# Mutating a helical minibinder against VPS25

The target is vacuolar protein-sorting-associated protein 25 (VPS25): MAEIEWPWQYSFPPFFTLQPHSDTRAKQLSAWKSLILEYYRITKQAIIDVREIHSSPLFNNTAINRKLPSEAVLLLLEELAKSGNASPLDKTKQRWLIYWHTLEEWGEIIYNWAQENGFCGSVCTLFELTQGEDTIDQEFYGLDTEILIRALKTLETNKKAELILFDDNQGVKFF

The starting design is a 64-residue minibinder: SERERIRRAIERILEIIEEMLEGINEIVEEYGPDELDEEIDNDLFSIYADLQEGKEALERLLRQ

In silico complex, binder last:
């Protein structure tokens, strides 16, 4: 599996302290947002749980004994949400979904695949999309089911797909 | 040739930048967040980031 290439900021101790001045903070936050999205893309993880952030090497660099404070992580999550790259799972805002493509971008990636491979007009199970033999080489292979459903809903809104959600079976029909 | 002289000059500048980066690293590694003034920490971050940007730009010139 692919390994993350840590940027120079990750080994620089001041990167883990929220910087007070706006210009420096903007560079710092931009770098953190890029790192968060790349880390989640490489590791295929879906959720940040704010109660457990320091168990992750992303926010806790033990080699330099530095941790990004929870305050900074929460700030980053709110900023990622504004750009369509995160949303909280519930009203408590303790767990957040991370989208290294926006939901609309994910929808377009999946739709283009369906169109190019002749799956329009038939029903695909959600399992076939993320775990099937036909998609093993696709970026959405292994995508979190909640993210997948939210992405497919953007296609449904644009009348490019119809979600078919039963208790035991979940599928989508592309148009 | 003139191109080779320019490339060597750029390489010397990169060496100086690396020494500056190392010097800043020594400060931020030796003095933890409780020991550095917040303004000094911010200024060192800003300087370090600018040096990294300059380093990357010079490295691009050498690849041409």
């Amino acid at each position: 599996m692919a390994e993350i290439e840590w940027p120079w900021q990750y080994s620089f101790p001041p990167f883990f302290t929220l910087q007070p001045h706006s210009d420096t903070r903007a560079k710092q936050l931009s770098a953190w947002k890029s790192l968060i999205l790349e880390y989640y893309r490489i590791t295929k993880q879906a959720i940040i749980d704010v109660r457990e952030i320091h168990s992750s090497p992303l926010f806790n660099n033990t080699a330099i004994n530095r941790k990004l404070p929870s305050e900074a992580v929460l700030l980053l999550l709110e900023e990622l949400a504004k750009s369509g790259n995160a949303s909280p799972l519930d009203k408590t805002k303790q767990r957040w979904l991370i989208y290294w493509h926006t939901l609309e971008e994910w929808g377009e990636i999946i739709y283009n695949w369906a169109q190019e491979n002749g799956f329009c007009g038939s029903v695909c199970t959600l399992f076939e999309l993320t775990q099937g033999e036909d998609t093993i080489d696709q970026e959405f292979y292994g995508l979190d089911t909640e993210i997948l459903i939210r992405a497919l809903k953007t296609l449904e809104t644009n009348k490019k797909a119809e979600l078919i959600l039963f208790d035991d079976n979940q599928g989508v029909k592309f148009f | 040739s003139e191109r080779e002289r320019i490339r060597r000059a750029i390489e010397r500048i990169l060496e100086i930048i690396e020494e500056m980066l190392e010097g800043i690293n020594e400060i931020v590694e030796e003095y933890g967040p409780d020991e550095l003034d917040e303004e000094i920490d911010n200024d060192l971050f800003s300087i370090y980031a600018d040096l990294q940007e300059g380093k990357e730009a010079l490295e691009r010139l050498l690849r041409q």

The site lies mostly near the target's N-terminus. Trp8, Phe12, Pro13, Pro14 and Phe15 form a nonpolar patch, next to a more polar stretch comprising the Gln19-Pro20-His21 loop and helical Thr24, Lys27 and Gln28. The binder meets this surface with two helices, while the loop joining them lies by target Arg66.

All structures and binding outcomes here are computed rather than measured. Each design adds one mutation to the best design so far, and only improvements are carried forward.

## The aromatic patch and the His21 loop

Tyr48His changes a residue on the binder's second helix that rests against target Trp8 and Phe12. The predicted consequence is much worse binding, so Tyr48 stays. The mutant cannot be placed reliably on the target. Histidine is smaller and more polar, and probably covers those aromatic rings less well.

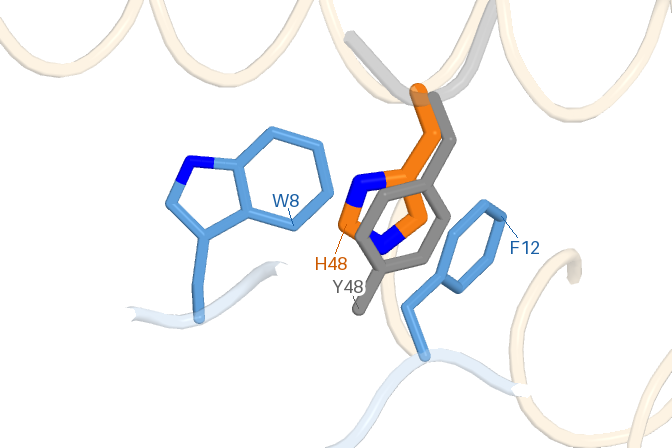
Tyr48His beside target Trp8 and Phe12, with the old side chain in gray, the new one in orange and target residues in blue. In every panel, a dashed line is a polar contact in that particular model; only those that persist from model to model count as bonds in the text.

Asn42Thr, on the same helix, replaces a residue that nestles against target Pro20, His21 and Thr24, hydrogen-bonds to Thr24 and makes a main-chain hydrogen bond to Gln19. Following this mutation, the binder is predicted to bind far more weakly, and its position becomes uncertain. Threonine can still form hydrogen bonds, but its shorter, branched side chain may not reach the same partners.

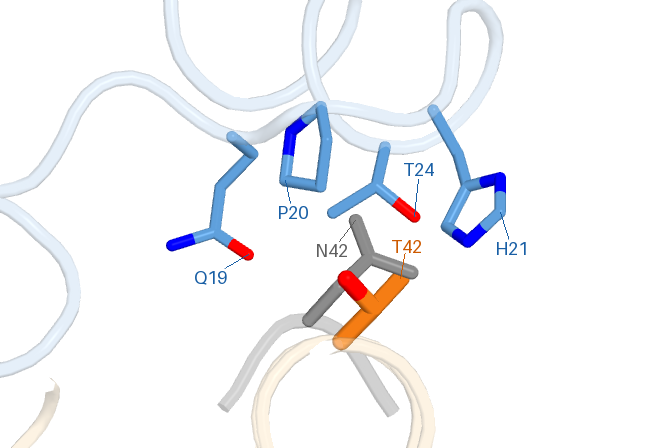
Asn42Thr with target Gln19, Pro20, His21 and Thr24.

Asn25Arg alters a first-helix residue that only grazes target Phe12. It seems to diminish the modelled affinity and is dropped. The arginine does gain a hydrogen bond to the backbone of target Ser11, but this may not repay the cost of confining a long, charged side chain beside a nonpolar patch.

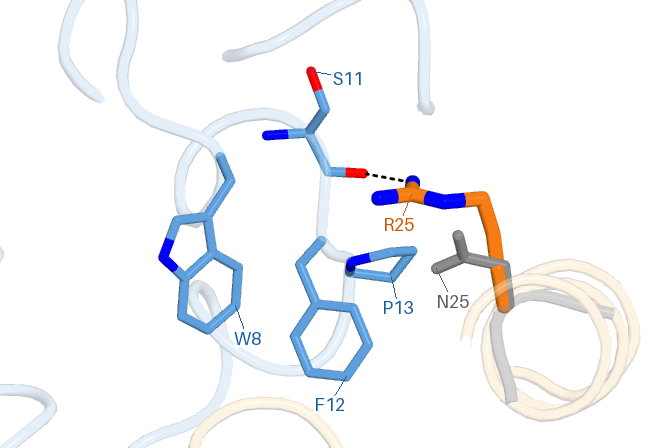
Asn25Arg with target Trp8, Ser11, Phe12 and Pro13.

Ala49Leu enlarges a second-helix residue that sits against target Trp8. It makes predicted binding much weaker, and no dependable arrangement of the complex emerges. Alanine's methyl group probably lets the helix approach the indole closely, where leucine would need more room.

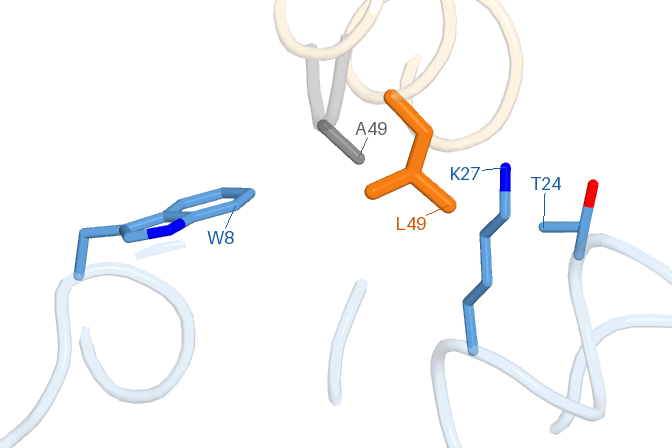
Ala49Leu with target Trp8, Thr24 and Lys27.

Asn42Ile puts a hydrocarbon in place of the asparagine bonded to target Gln19 and Thr24. Grafting it onto the best design so far greatly loosens the predicted grip. The new contacts are uncertain, but isoleucine branches close to the backbone as threonine does and has no polar group, so both shape and chemistry may count against it.

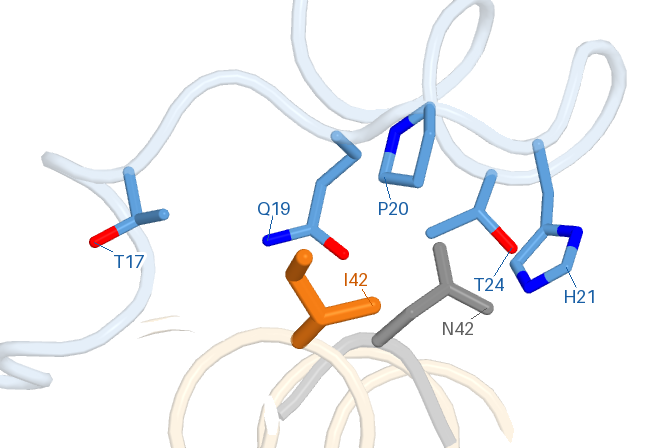
Asn42Ile with target Thr17, Gln19, Pro20, His21 and Thr24.

Ala49Met swaps the methyl group against target Trp8 for a long, unbranched side chain. Computed binding worsens sharply, again without a trustworthy placement. Since flexible methionine suffers as leucine does, the likely problem is volume, and Ala49 stays.

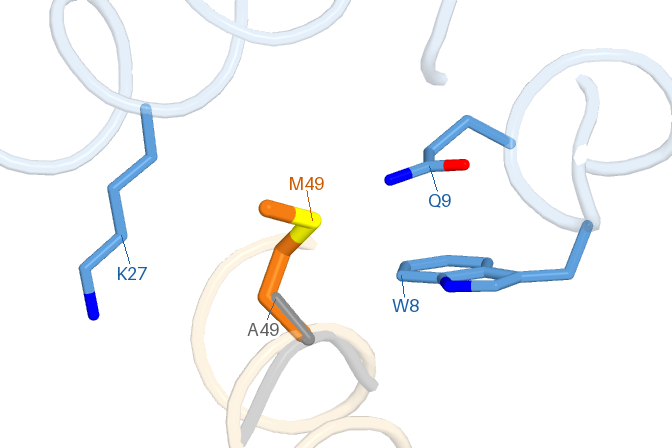
Ala49Met with target Trp8, Gln9 and Lys27.

Glu39Arg reverses a charge early in the second helix, where the glutamate lies against target His21 and hydrogen-bonds to it. After this change, the binder is expected to bind far more weakly, and the model cannot settle where it sits. A carboxylate can accept a hydrogen bond from histidine, an arrangement that the larger, positive arginine probably cannot reproduce.

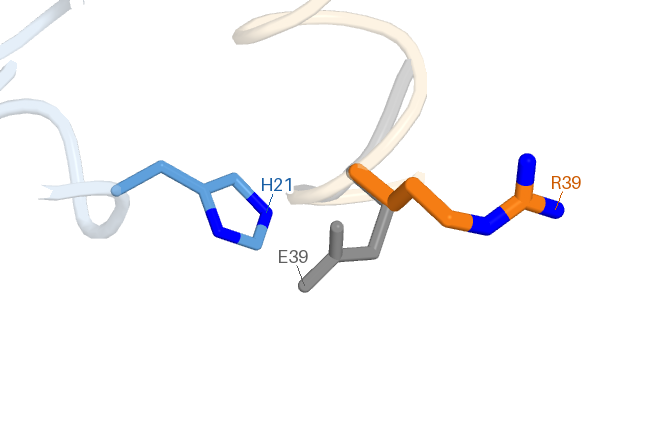
Glu39Arg with target His21.

Gln52Ile changes another second-helix residue leaning on target Trp8. It appears to reduce predicted affinity, and the bound geometry becomes unreliable. Glutamine may be able to extend along the indole in a way that the shorter, branched isoleucine cannot, despite being more hydrophobic.

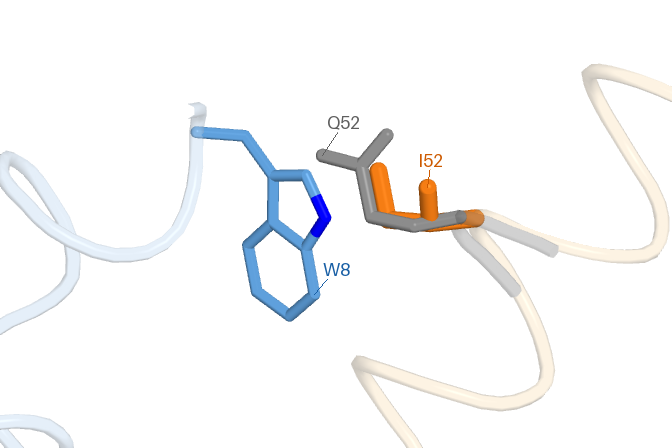
Gln52Ile with target Trp8.

Glu56Arg reverses a charge one turn farther along, where the binder just brushes target Trp8. It makes essentially no difference to computed binding, so the starting sequence remains the best design so far. Arginine's contact with Trp8 is equally faint, suggesting that this position is too peripheral for its charge to matter much.

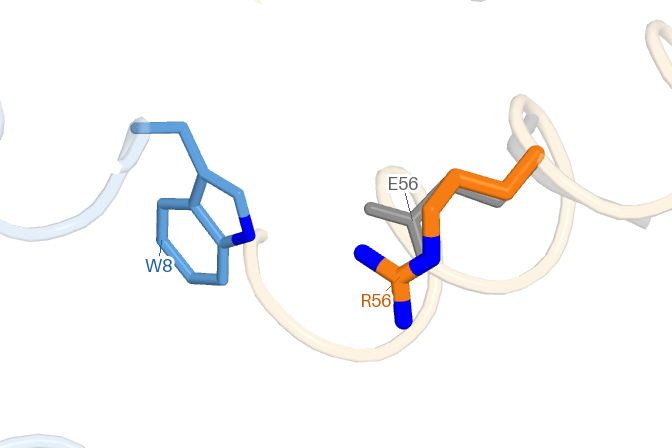
Glu56Arg with target Trp8.

## The centre of the site and the binder's loop

Phe45Tyr adds a hydroxyl to the second-helix ring seated among target Phe12, Pro14, Phe15, Gln19, Thr24 and Gln28. Adding it to the best design so far improves the predicted grip, and Tyr45 is carried forward. Tyrosine touches the same residues, so the contacts alone do not explain the gain. Plausibly the ring still serves the nonpolar side of the pocket while the hydroxyl suits its polar side.

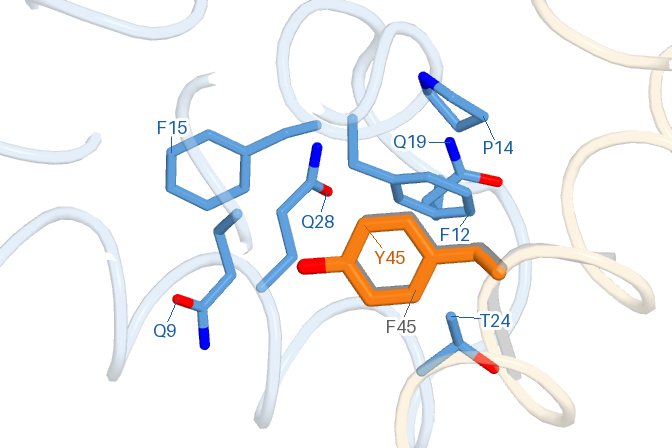
Phe45Tyr with target Gln9, Phe12, Pro14, Phe15, Gln19, Thr24 and Gln28.

Pro33Leu changes the binder's connecting loop, where the proline now only skims target Thr17 and Arg66. The result is a large fall in predicted binding, with no clear docking position. Such light contact hardly accounts for the loss. Proline restricts the backbone, so it may be holding the loop in a shape that positions the helices.

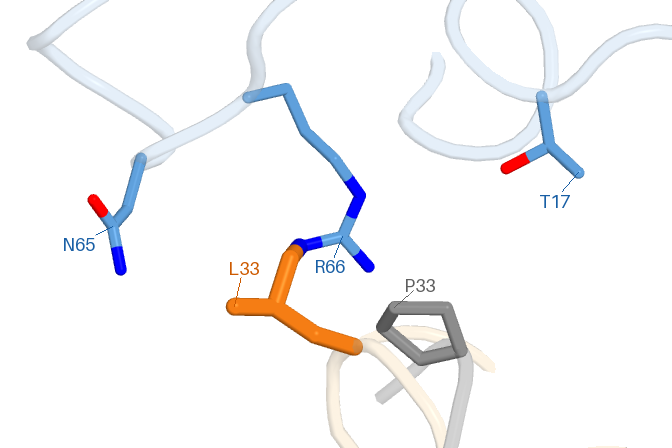
Pro33Leu with target Thr17, Asn65 and Arg66.

## Around target Phe12

Ile24Val removes one carbon from a first-helix side chain pressed against target Phe12. With this mutation, the binder is predicted to bind much more weakly, so Ile24 stays. Valine still contacts Phe12, which leaves the size of the loss unexplained. Isoleucine may fill the space more snugly or better support the packing between the binder's helices.

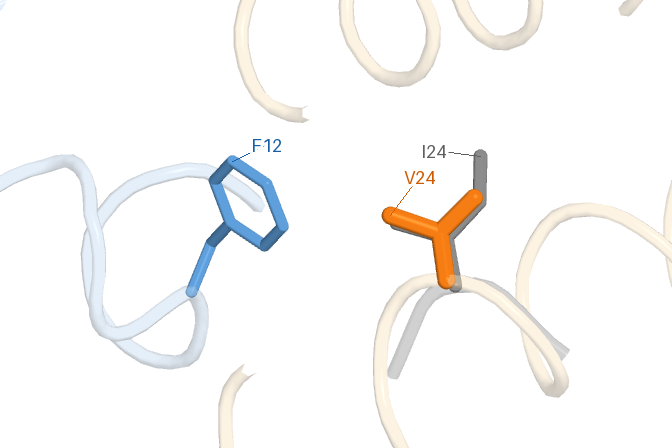
Ile24Val with target Phe12.

Leu44Phe introduces a ring at a second-helix position in marginal contact with target Phe12. It seems to lower computed affinity and is not kept. Phenylalanine engages Phe12 no more than leucine does, although binder Val28 gains a main-chain hydrogen bond to target Arg66. The extra bulk may disturb the binder's own core.

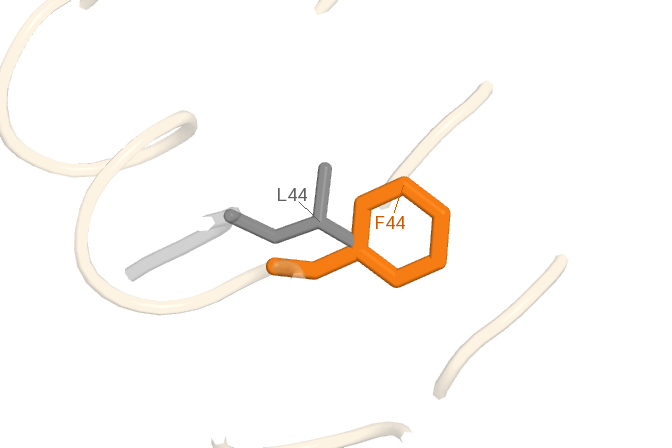
Leu44Phe, with no target residue close enough to be drawn.

Asn25Leu returns to the first-helix asparagine at the edge of target Phe12. It makes predicted binding stronger, and Leu25 joins Tyr45 in the best design so far. Leucine lightly touches target Ser11, Phe12 and Pro13. A moderate nonpolar side chain probably suits this rim better than either asparagine or arginine, and leucine also favors a helix more than asparagine does.

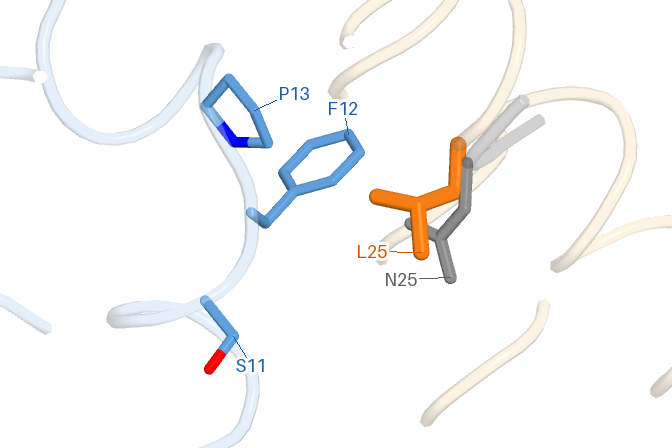
Asn25Leu with target Ser11, Phe12 and Pro13.

## Along the target from Phe12 to His21

Asn42Met replaces the asparagine that touches target Pro20 and now hydrogen-bonds to the backbone of His21 as well as to Gln19 and Thr24. Placed on the best design so far, it greatly weakens the modelled grip. Methionine keeps contact with Pro20 and His21 but makes none of those bonds, and binder Glu39 loses its hold on His21 too. Taken with threonine and isoleucine, this suggests that the site needs asparagine's particular combination of size and hydrogen bonding.

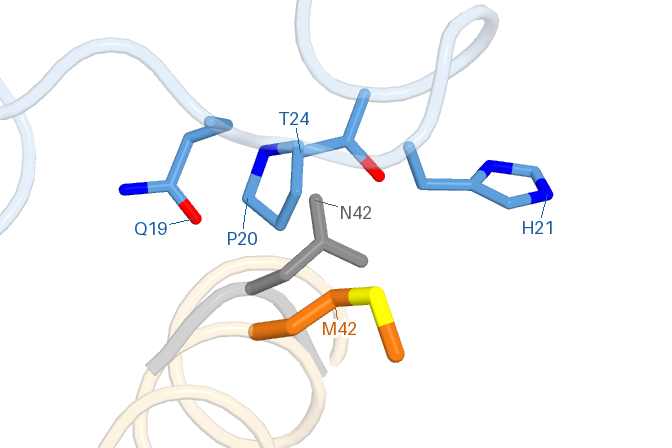
Asn42Met with target Gln19, Pro20, His21 and Thr24.

Glu29Ser shortens and neutralizes a residue late in the first helix that just reaches target Pro13. Predicted binding improves, and Ser29 is kept. Serine's contact with Pro13 is similarly slight, but in the binder's loop Tyr31 gains a main-chain hydrogen bond to target Arg66, and Pro33 settles against that arginine. The benefit may therefore be indirect, coming from a better seated loop.

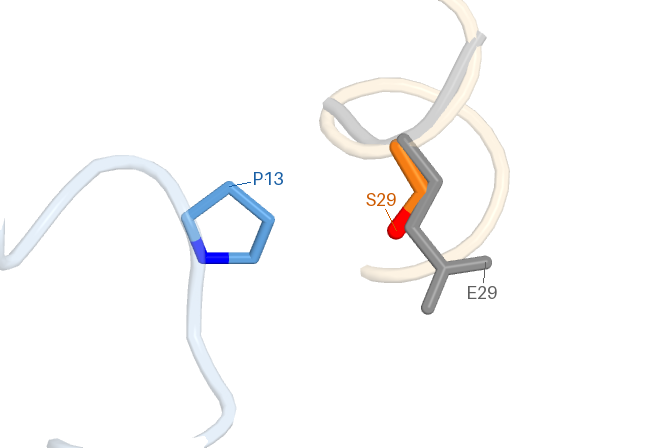
Glu29Ser with target Pro13.

Asp41Val changes a second-helix residue that lies on target Pro14 and hydrogen-bonds to Gln19. Following it, the binder is expected to bind about as strongly as before, so Asp41 stays. Valine keeps the Pro14 contact without the hydrogen bond. Binder Pro33 also eases away from target Arg66, and binder Asn42 loses its bond to the His21 backbone. Either these interactions contribute little, or a nonpolar partner for Pro14 compensates.

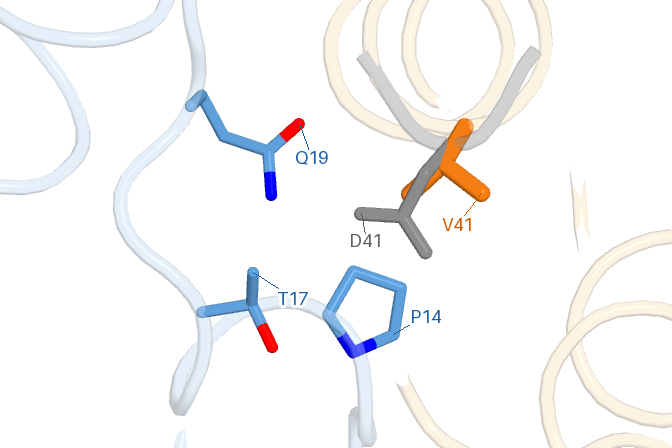
Asp41Val with target Pro14, Thr17 and Gln19.

Leu44Lys puts a charge in place of the leucine that grazes target Phe12. It appears to cut predicted affinity severely and is dropped. Lysine remains at the fringe of Phe12, while binder Ile24 loses its packing against that ring and binder Asn42 its bond to the His21 backbone. A new salt bridge from binder Glu53 to target Lys27 does not rescue the design. As with phenylalanine, the changes elsewhere suggest that Leu44 helps set how the helices fit together.

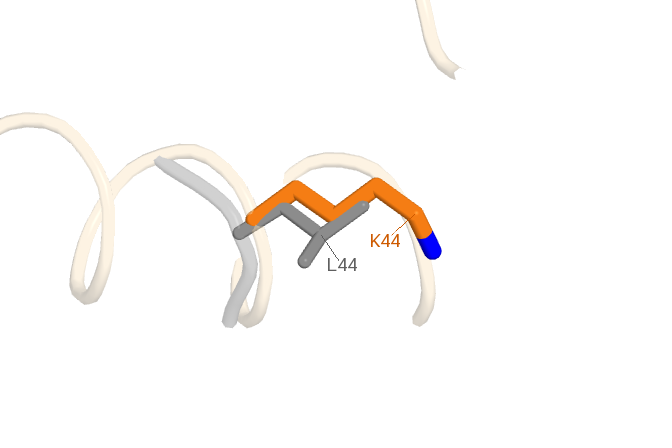
Leu44Lys, with no target residue near enough to appear.

## The interface as a whole

The best design overall carries Asn25Leu, Glu29Ser and Phe45Tyr: SERERIRRAIERILEIIEEMLEGILEIVSEYGPDELDEEIDNDLYSIYADLQEGKEALERLLRQ

It is predicted to bind far better than the starting design. Its interface is modelled with confidence, and Leu25 now rests against target Phe12.

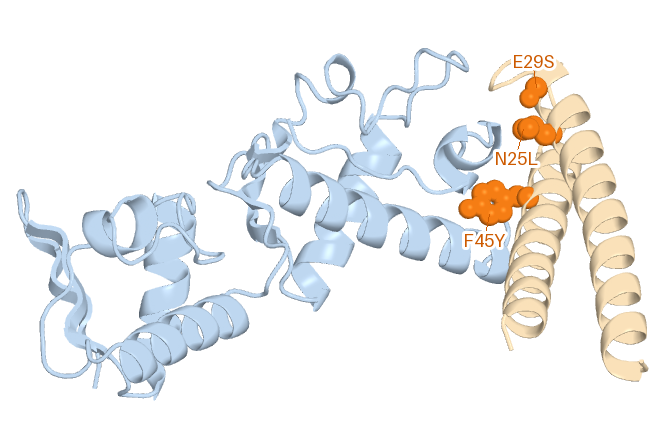
The final complex, with the target in pale blue, the binder in pale orange and the side chains of Leu25, Ser29 and Tyr45 as orange spheres.

The predictions favor a binder that covers target Phe12 with nonpolar side chains, here Ile24, Leu25, Val28 and the ring of Tyr48. At central position 45 they prefer tyrosine to phenylalanine. Against target Trp8, they favor Tyr48, a small alanine at 49 and glutamine over isoleucine at 52.

On the polar side, they favor Asn42 between target Gln19, His21 and Thr24, with Glu39 beside His21. Binder Asp50 forms a salt bridge with target Lys27, though its contribution is untested. Leu44 and Pro33 probably maintain the binder's shape, and serine at 29 may help its loop meet target Arg66. Position 41 tolerates valine, and position 56 tolerates arginine.

The predictions argue against adding bulk at 49, shrinking 24 or 48, placing positive side chains at 25, 39 or 44, and replacing Pro33, Asn42 or Leu44. They also caution against judging a mutation by a new hydrogen bond or salt bridge alone, since either can appear in a design whose computed binding falls.